Interviewer: What is the target?

Designer: It is the RNA-binding protein EDD69_11650, or possibly one domain of it.

Interviewer: Here are the starting sequences.

Target: MSYEKVSQAEKIVVGTKQTVRALKEGKVQEVVVAEDADPAIVDKVISLANENNIPVLKVDSMKKLGKVCGIQVGAATVGIIR

Starting minibinder, 83 residues: SVIFYFLVEDNDDPDDFMEVFVAVDKEKGTANVVFFMDDGTIHTVTIPPQERDEDYIEFIKRIAREKFGLTNITVRLLSVTED

In silico complex, binder last:
Amino acid sequence: MSYEKVSQAEKIVVGTKQTVRALKEGKVQEVVVAEDADPAIVDKVISLANENNIPVLKVDSMKKLGKVCGIQVGAATVGIIR
Amino acid sequence: SVIFYFLVEDNDDPDDFMEVFVAVDKEKGTANVVFFMDDGTIHTVTIPPQERDEDYIEFIKRIAREKFGLTNITVRLLSVTED
């Protein structure tokens, strides 16, 4: 899975709650989740994305995902916005 | 570096939560505490090296109370990642 889709995206939302909200609003093109994130958090997002037929991309590291978003800490979930 | 992943939960509404990350720079000793806000903005607080200080949970509770008015909350450590 490539972090490049996130870094090249024109518009993103960062955070699990923010991504869930965007999914419910029908704004999301793709969801990116980190495999080292807590399953209790990311499984909810994955289920919602699947229900809306939105692709879920998995990356291996919350730290790297945060970094490509310009956040020096981390991110568990990112939504790529249409 | 070391990344702590916390969840701040509203005790009255478990679906109302906030993600918080703490990134500790082992070389500089600084910690960046990043709050993912409901409005989509990100709030960052930097802890300097000389403030090794209290439990990150107590720090997060204090900032949540003082800056965001959140008082009836639980802060949970979900994971720790180290490179």
């Amino acid at each position: 899975m490539s972090y490049e889709k996130v870094s090249q995206a024109e518009k993103i939302v960062v955070g699990t709650k923010q991504t869930v909200r965007a999914l419910k609003e029908g704004k999301v093109q793709e969801v990116v989740v980190a495999e080292d994130a807590d399953p209790a958090i990311v499984d909810k997002v994955i289920s919602l994305a699947n229900e809306n037929n939105i692709p879920v991309l998995k990356v291996d590291s919350m730290k790297k995902l945060g970094k490509v978003c310009g956040i020096q800490v981390g991110a568990a979930t990112v939504g790529i916005i249409r | 570096s070391v990344i702590f992943y916390f969840l701040v939960e509203d005790n009255d509404d478990p679906d109302d939560f906030m993600e918080v990350f703490v990134a500790v720079d082992k070389e500089k000793g600084t910690a960046n505490v990043v709050f993912f806000m409901d409005d989509g903005t990100i709030h960052t607080v930097t802890i300097p090296p000389q403030e090794r200080d209290e439990d990150y949970i107590e720090f997060i509770k204090r900032i949540a109370r003082e800056k965001f008015g959140l008082t009836n909350i639980t802060v949970r450590l979900l994971s720790v990642t180290e490179d």

Where is the site?

Designer: It spans the target's Val14 to Gln18 and Arg21, Asp38 to Lys44, Met62 and Lys63, and the loop from Ile71 to Ala76. The binder meets it mainly with its strands. Every structure and outcome here is computed, not measured.

Interviewer: The first step is Y5K. The binder's Tyr5, on strand 1, rests against the target's Met62 and Ala76. What happens to binding?

Designer: It likely goes down, and no reliable pose emerges. A flexible, charged lysine probably suits that nonpolar patch poorly.

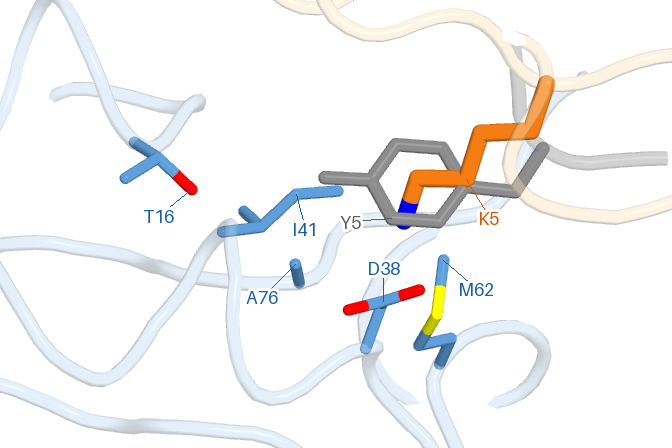
Y5K near the target's Thr16, Ile41, Met62 and Ala76, with the old side chain gray, the new one orange and target residues blue. Throughout, dashed lines are the polar contacts of just the one model drawn; the text counts only contacts that most of the models share.

Interviewer: Phe36, on the binder's strand 3, covers the target's Val14, Gly15 and Ile71. What is your verdict on F36Y?

Designer: Neutral; predicted binding is flat. Tyrosine keeps those contacts and hydrogen-bonds to the target's Gly74 backbone. Losses elsewhere, including the binder's Asp15 salt bridge to target Lys44, may offset that. Phenylalanine stays.

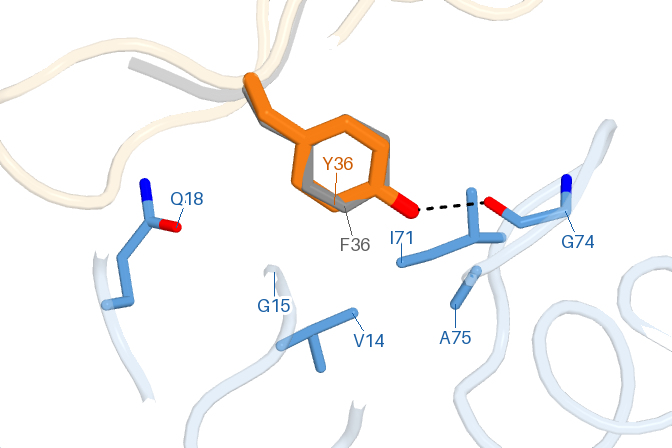
F36Y beside the target's Val14, Gly15, Ile71 and Gly74.

Interviewer: The binder's Ile3, on strand 1, leans on the target's Lys63 and Val73. What would you anticipate from I3Q?

Designer: A predicted improvement, making this the baseline. Glutamine still touches Val73, and its amide hydrogen-bonds to the target's Gly74 backbone. Satisfying that loop's polar backbone, which isoleucine's side chain cannot do, probably helps. The binder's Phe36 also reaches Val73 now.

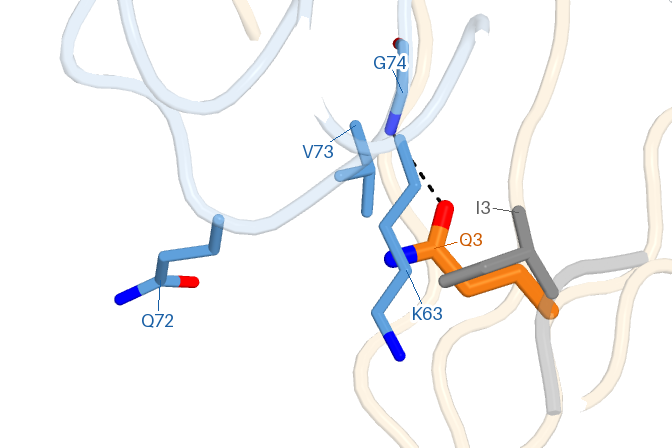
I3Q beside the target's Lys63, Val73 and Gly74.

Interviewer: Consider F21M. The binder's Phe21, on strand 2, contacts the target's Met62, Val73, Gly74 and Ala75. Does the edit raise, lower or preserve binding?

Designer: It lowers predicted binding. Methionine keeps the loop contacts but loses Met62. A broad, rigid ring seems better at spanning helix and loop.

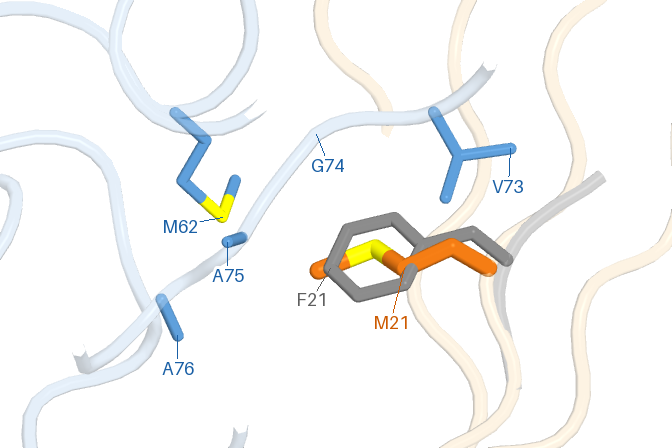
F21M among the target's Met62, Val73, Gly74 and Ala75.

Interviewer: Now Y5N, E19K, M37L and D83Q together. Besides Tyr5's packing, the binder's Glu19 hydrogen-bonds to target Thr16, Met37's backbone bonds to target Gln18, and Asp83 pairs with target Lys63. Is affinity expected to increase?

Designer: No; a large decrease is expected, with no dependable pose. Removing a ring and two acids facing a lysine-rich site could all matter, but no single edit can be blamed.

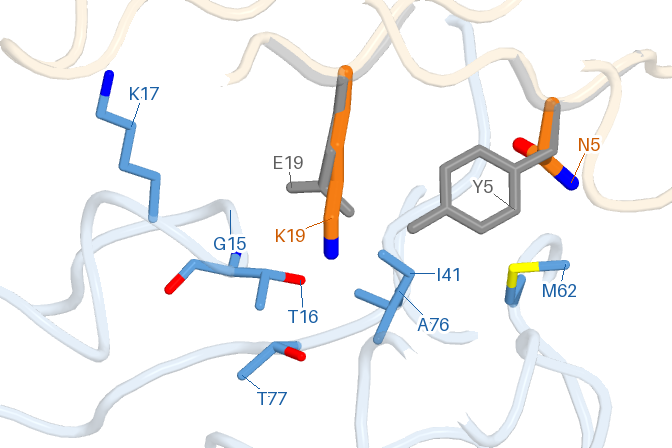
E19K and Y5N laid onto the baseline's pose, near the target's Thr16, Lys17, Ile41 and Met62.

Interviewer: Next are E19R, F21H, A23N and F36I. The binder's Glu19 holds target Thr16, Phe21 and Phe36 lie against the target loop, and Ala23 grazes its Gln72 and Val73. What happens?

Designer: Binding likely falls sharply, and the binder has no convincing placement. Changing two packing rings while reversing a charge may disrupt too much, though the effects are inseparable.

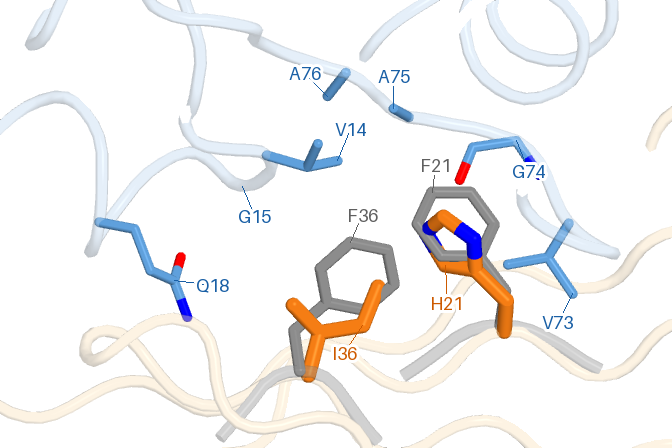
F21H and F36I laid onto the baseline's pose, near the target's Val14, Val73 and Gly74.

Interviewer: What is your verdict on Y5T, replacing the binder ring that sits on the target's Met62 and Ala76?

Designer: Strongly unfavourable for predicted binding. Threonine only brushes the target's Ile41 and Met62, and the binder's Ser1 and Phe17 lose hydrogen bonds. It is probably too short to fill the space.

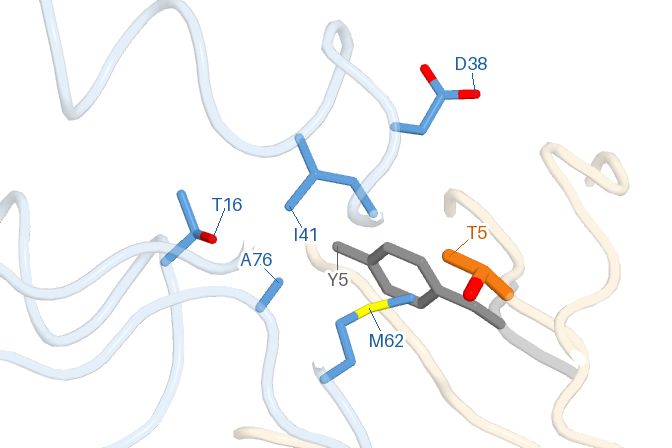
Y5T near the target's Ile41, Met62 and Ala76.

Interviewer: The binder's Met37, on strand 3, bonds to target Gln18 through its backbone. What would you anticipate from M37L alone?

Designer: Essentially no predicted change. Leucine keeps the bond, presumably because it doesn't depend on the side chain. The baseline stands.

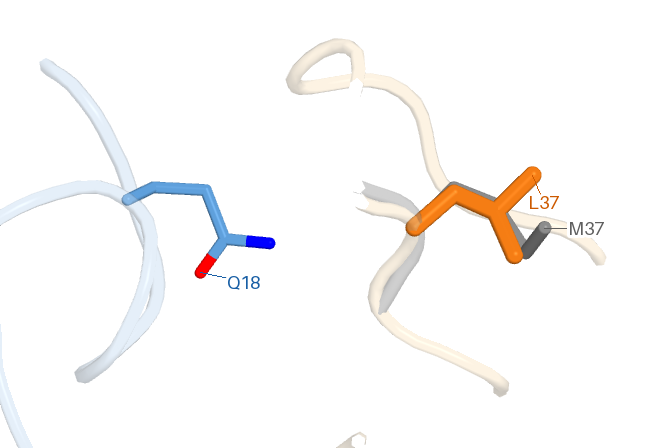
M37L beside the target's Gln18.

Interviewer: Consider D15L, F17H, F36H and D83N. The binder's Asp15 skims target Lys17, while Phe17 lies on target Thr16 and Lys17. Phe36 covers the patch around target Val14, and Asp83 pairs with target Lys63. Where does binding go?

Designer: The prediction drops steeply, with no trustworthy pose. Two acids vanish and two nonpolar rings become more polar; either kind of change might be responsible.

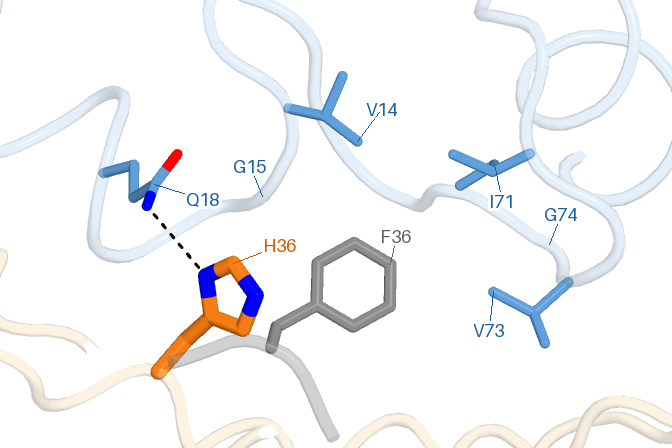
F36H near the target's Val14, Gly15, Ile71 and Val73.

Interviewer: Take Y5F, F17Y, A23D and D38N. The binder's Tyr5, Phe17 and Ala23 sit as before, and its Asp38 forms a salt bridge with target Lys17. Is affinity expected to rise?

Designer: No; a large fall is expected. Phe5 keeps tyrosine's contacts and adds target Ile41. But Tyr17 loses target Thr16 and a backbone bond to Lys17, Asn38 trades the salt bridge for a hydrogen bond, and Asp23 puts charge near target Val73. Those are plausible costs, none isolated.

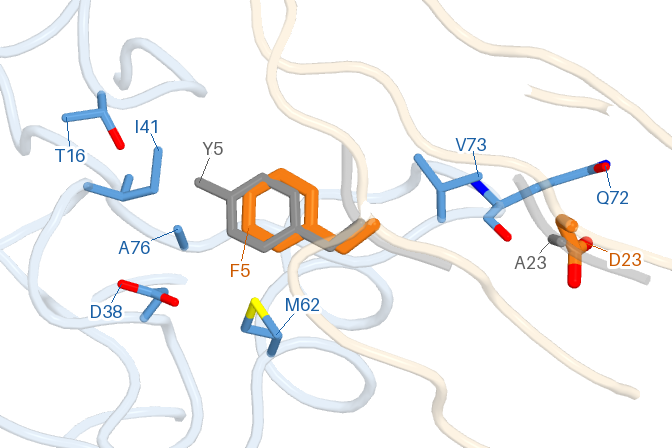
Y5F and A23D near the target's Ile41, Met62, Gln72 and Val73.

Interviewer: Glu19, on the binder's strand 2, hydrogen-bonds to both the side chain and backbone of target Thr16. What happens with E19Q?

Designer: Binding likely plummets, and the pose becomes uncertain. Glutamine is nearly the same size, so the charged carboxylate, with two oxygens accepting hydrogen bonds, appears to be what matters.

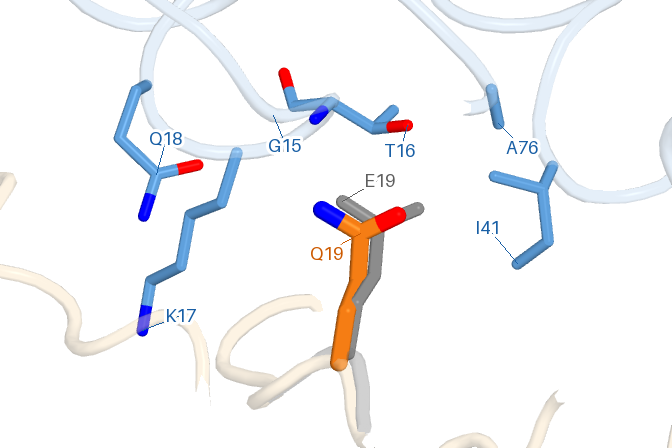
E19Q laid onto the baseline's pose, near the target's Gly15, Thr16 and Lys17.

Interviewer: Back to the binder's Tyr5, against target Met62 and Ala76. Your verdict on Y5R?

Designer: Very unfavourable in the prediction, with no settled pose. As with lysine, a long, positively charged chain probably fits this patch badly.

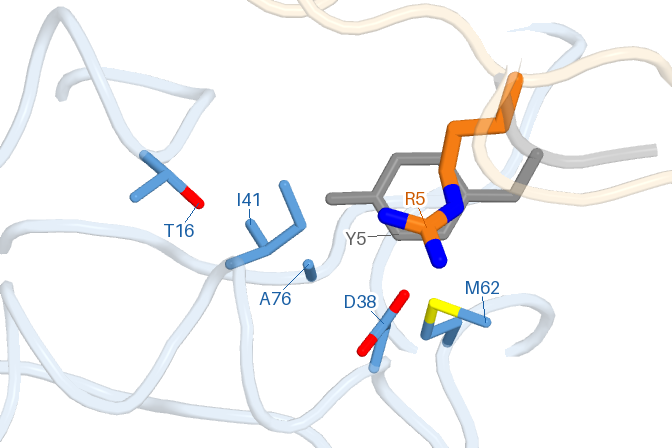
Y5R near the target's Asp38, Ile41, Met62 and Ala76.

Interviewer: What would you anticipate from E19N, at the binder's hydrogen-bonding partner for target Thr16?

Designer: A steep predicted decline, again without a credible pose. Asparagine lacks both the charge and the reach, which supports the inference that the carboxylate anchors Thr16.

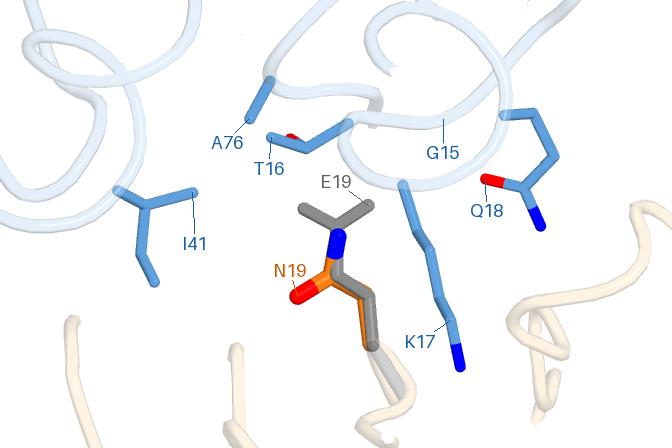
E19N laid onto the baseline's pose, near the target's Gly15, Thr16 and Lys17.

Interviewer: Consider Y5H, again replacing the binder's contact with target Met62 and Ala76. Does it raise, lower or preserve binding?

Designer: It raises predicted binding and becomes the baseline. Histidine packs against target Ile41 instead. The binder's Phe17 and Glu19 also gain Ile41, while Leu7 loses it. Threonine prompted similar shifts, so they cannot be the whole explanation. Perhaps a compact, mostly uncharged ring fills the space best.

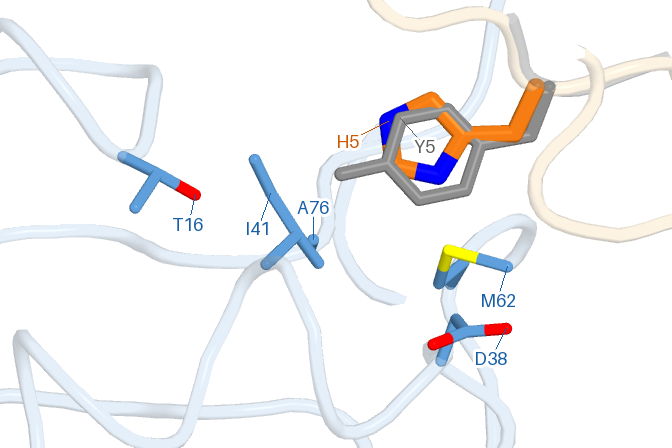
Y5H near the target's Ile41, Met62 and Ala76.

Interviewer: On this baseline, is M37L expected to increase affinity? The binder's Met37 still has its backbone bond to target Gln18.

Designer: No; no real change is expected. The bond persists, again presumably indifferent to the side chain. The binder's Gln3 picks up target Lys63 without evident benefit, and methionine stays.

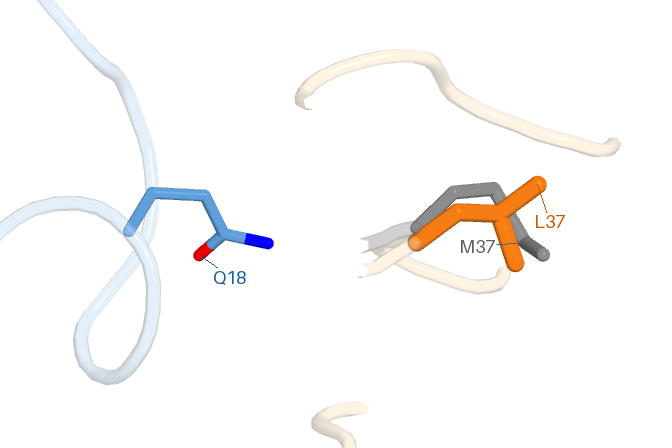
M37L beside the target's Gln18.

Interviewer: The binder's Phe17, on strand 2, now touches the target's Thr16, Lys17 and Ile41, with a backbone bond to Lys17. What happens with F17A?

Designer: Binding likely goes down. Alanine scarcely reaches Lys17, and even the backbone bond disappears. The ring probably both covers nonpolar surface and holds the strand in position.

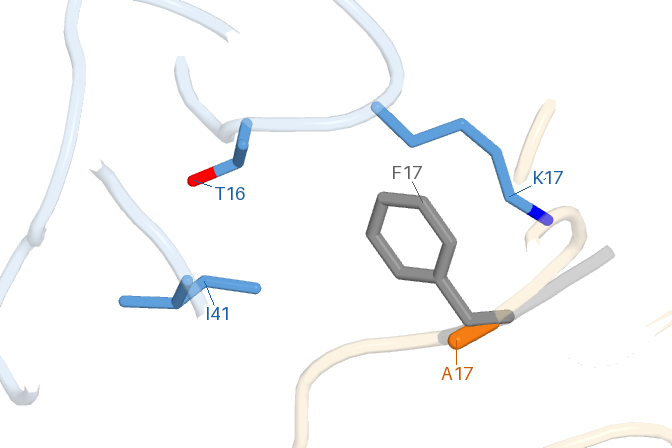
F17A near the target's Thr16, Lys17 and Ile41.

Interviewer: What is your verdict on F36M? The binder's Phe36 spans the target's Val14, Gly15, Ile71 and Val73.

Designer: Unfavourable; predicted binding drops. Methionine retains only Val14. Since tyrosine was tolerated, this patch seems to need a ring's breadth as well as nonpolar character.

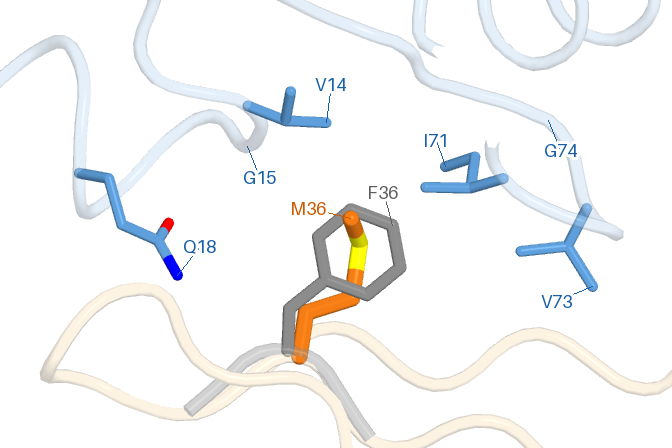
F36M near the target's Val14, Gly15, Ile71 and Val73.

Interviewer: Take V2T, M37L, E51A and V80K. The binder's Met37 has its backbone bond to target Gln18; Val2, Glu51 and Val80 have no consistent target contact. What would you anticipate?

Designer: A predicted improvement, and all four are carried forward. Leu37 keeps the bond, and the other three still make no steady contact. The binder's Leu7 regains target Ile41, while Gln3 loses target Val73 and Ile42 loses target Ile71. These contacts don't explain the gain. M37L alone was neutral, and the other edits are not isolated.

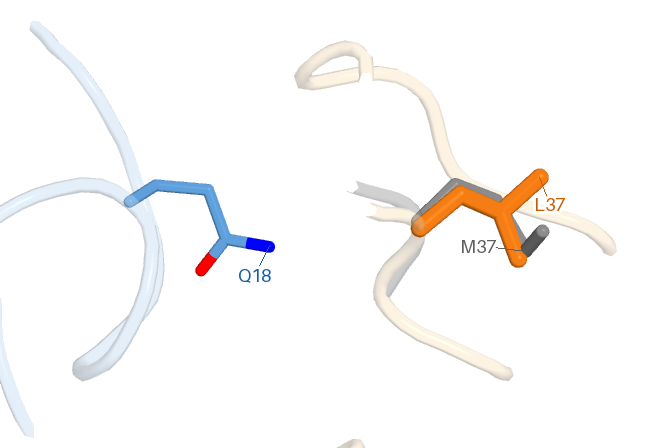
M37L beside the target's Gln18.

Interviewer: Which design is best overall?

Designer: That one, carrying V2T, I3Q, Y5H, M37L, E51A and V80K. Its modelled interface is confident, and it is predicted to bind far better than the start.

Final sequence: STQFHFLVEDNDDPDDFMEVFVAVDKEKGTANVVFFLDDGTIHTVTIPPQARDEDYIEFIKRIAREKFGLTNITVRLLSKTED

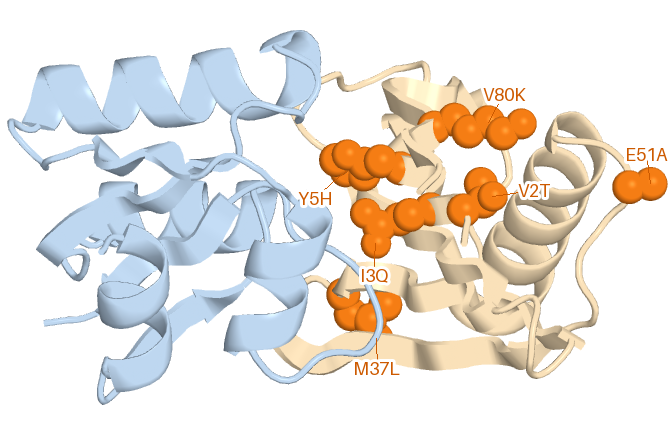
The final complex, with the target pale blue, the binder pale orange and side chains differing from the start as orange spheres.

Interviewer: So what does this target want from a binder?

Designer: The predictions favor aromatic rings at binder positions 17, 21 and 36. Phe17 covers the target's Lys17 and Ile41, Phe21 spans Met62 and the Val73 loop, and Phe36 links Val14 to that loop. Position 5 does best with histidine, near target Ile41 and Met62.

Among polar contacts, they favor glutamate at binder position 19 for target Thr16, and glutamine at 3 for the target's Gly74 backbone. The binder's Asp15, Asp16, Asp38 and Asp83 pair with target lysines, though none is tested alone. Position 37 accepts methionine or leucine.

They argue against lysine, arginine or threonine at binder position 5, amides at 19, alanine at 17, and methionine in place of the rings at 21 and 36.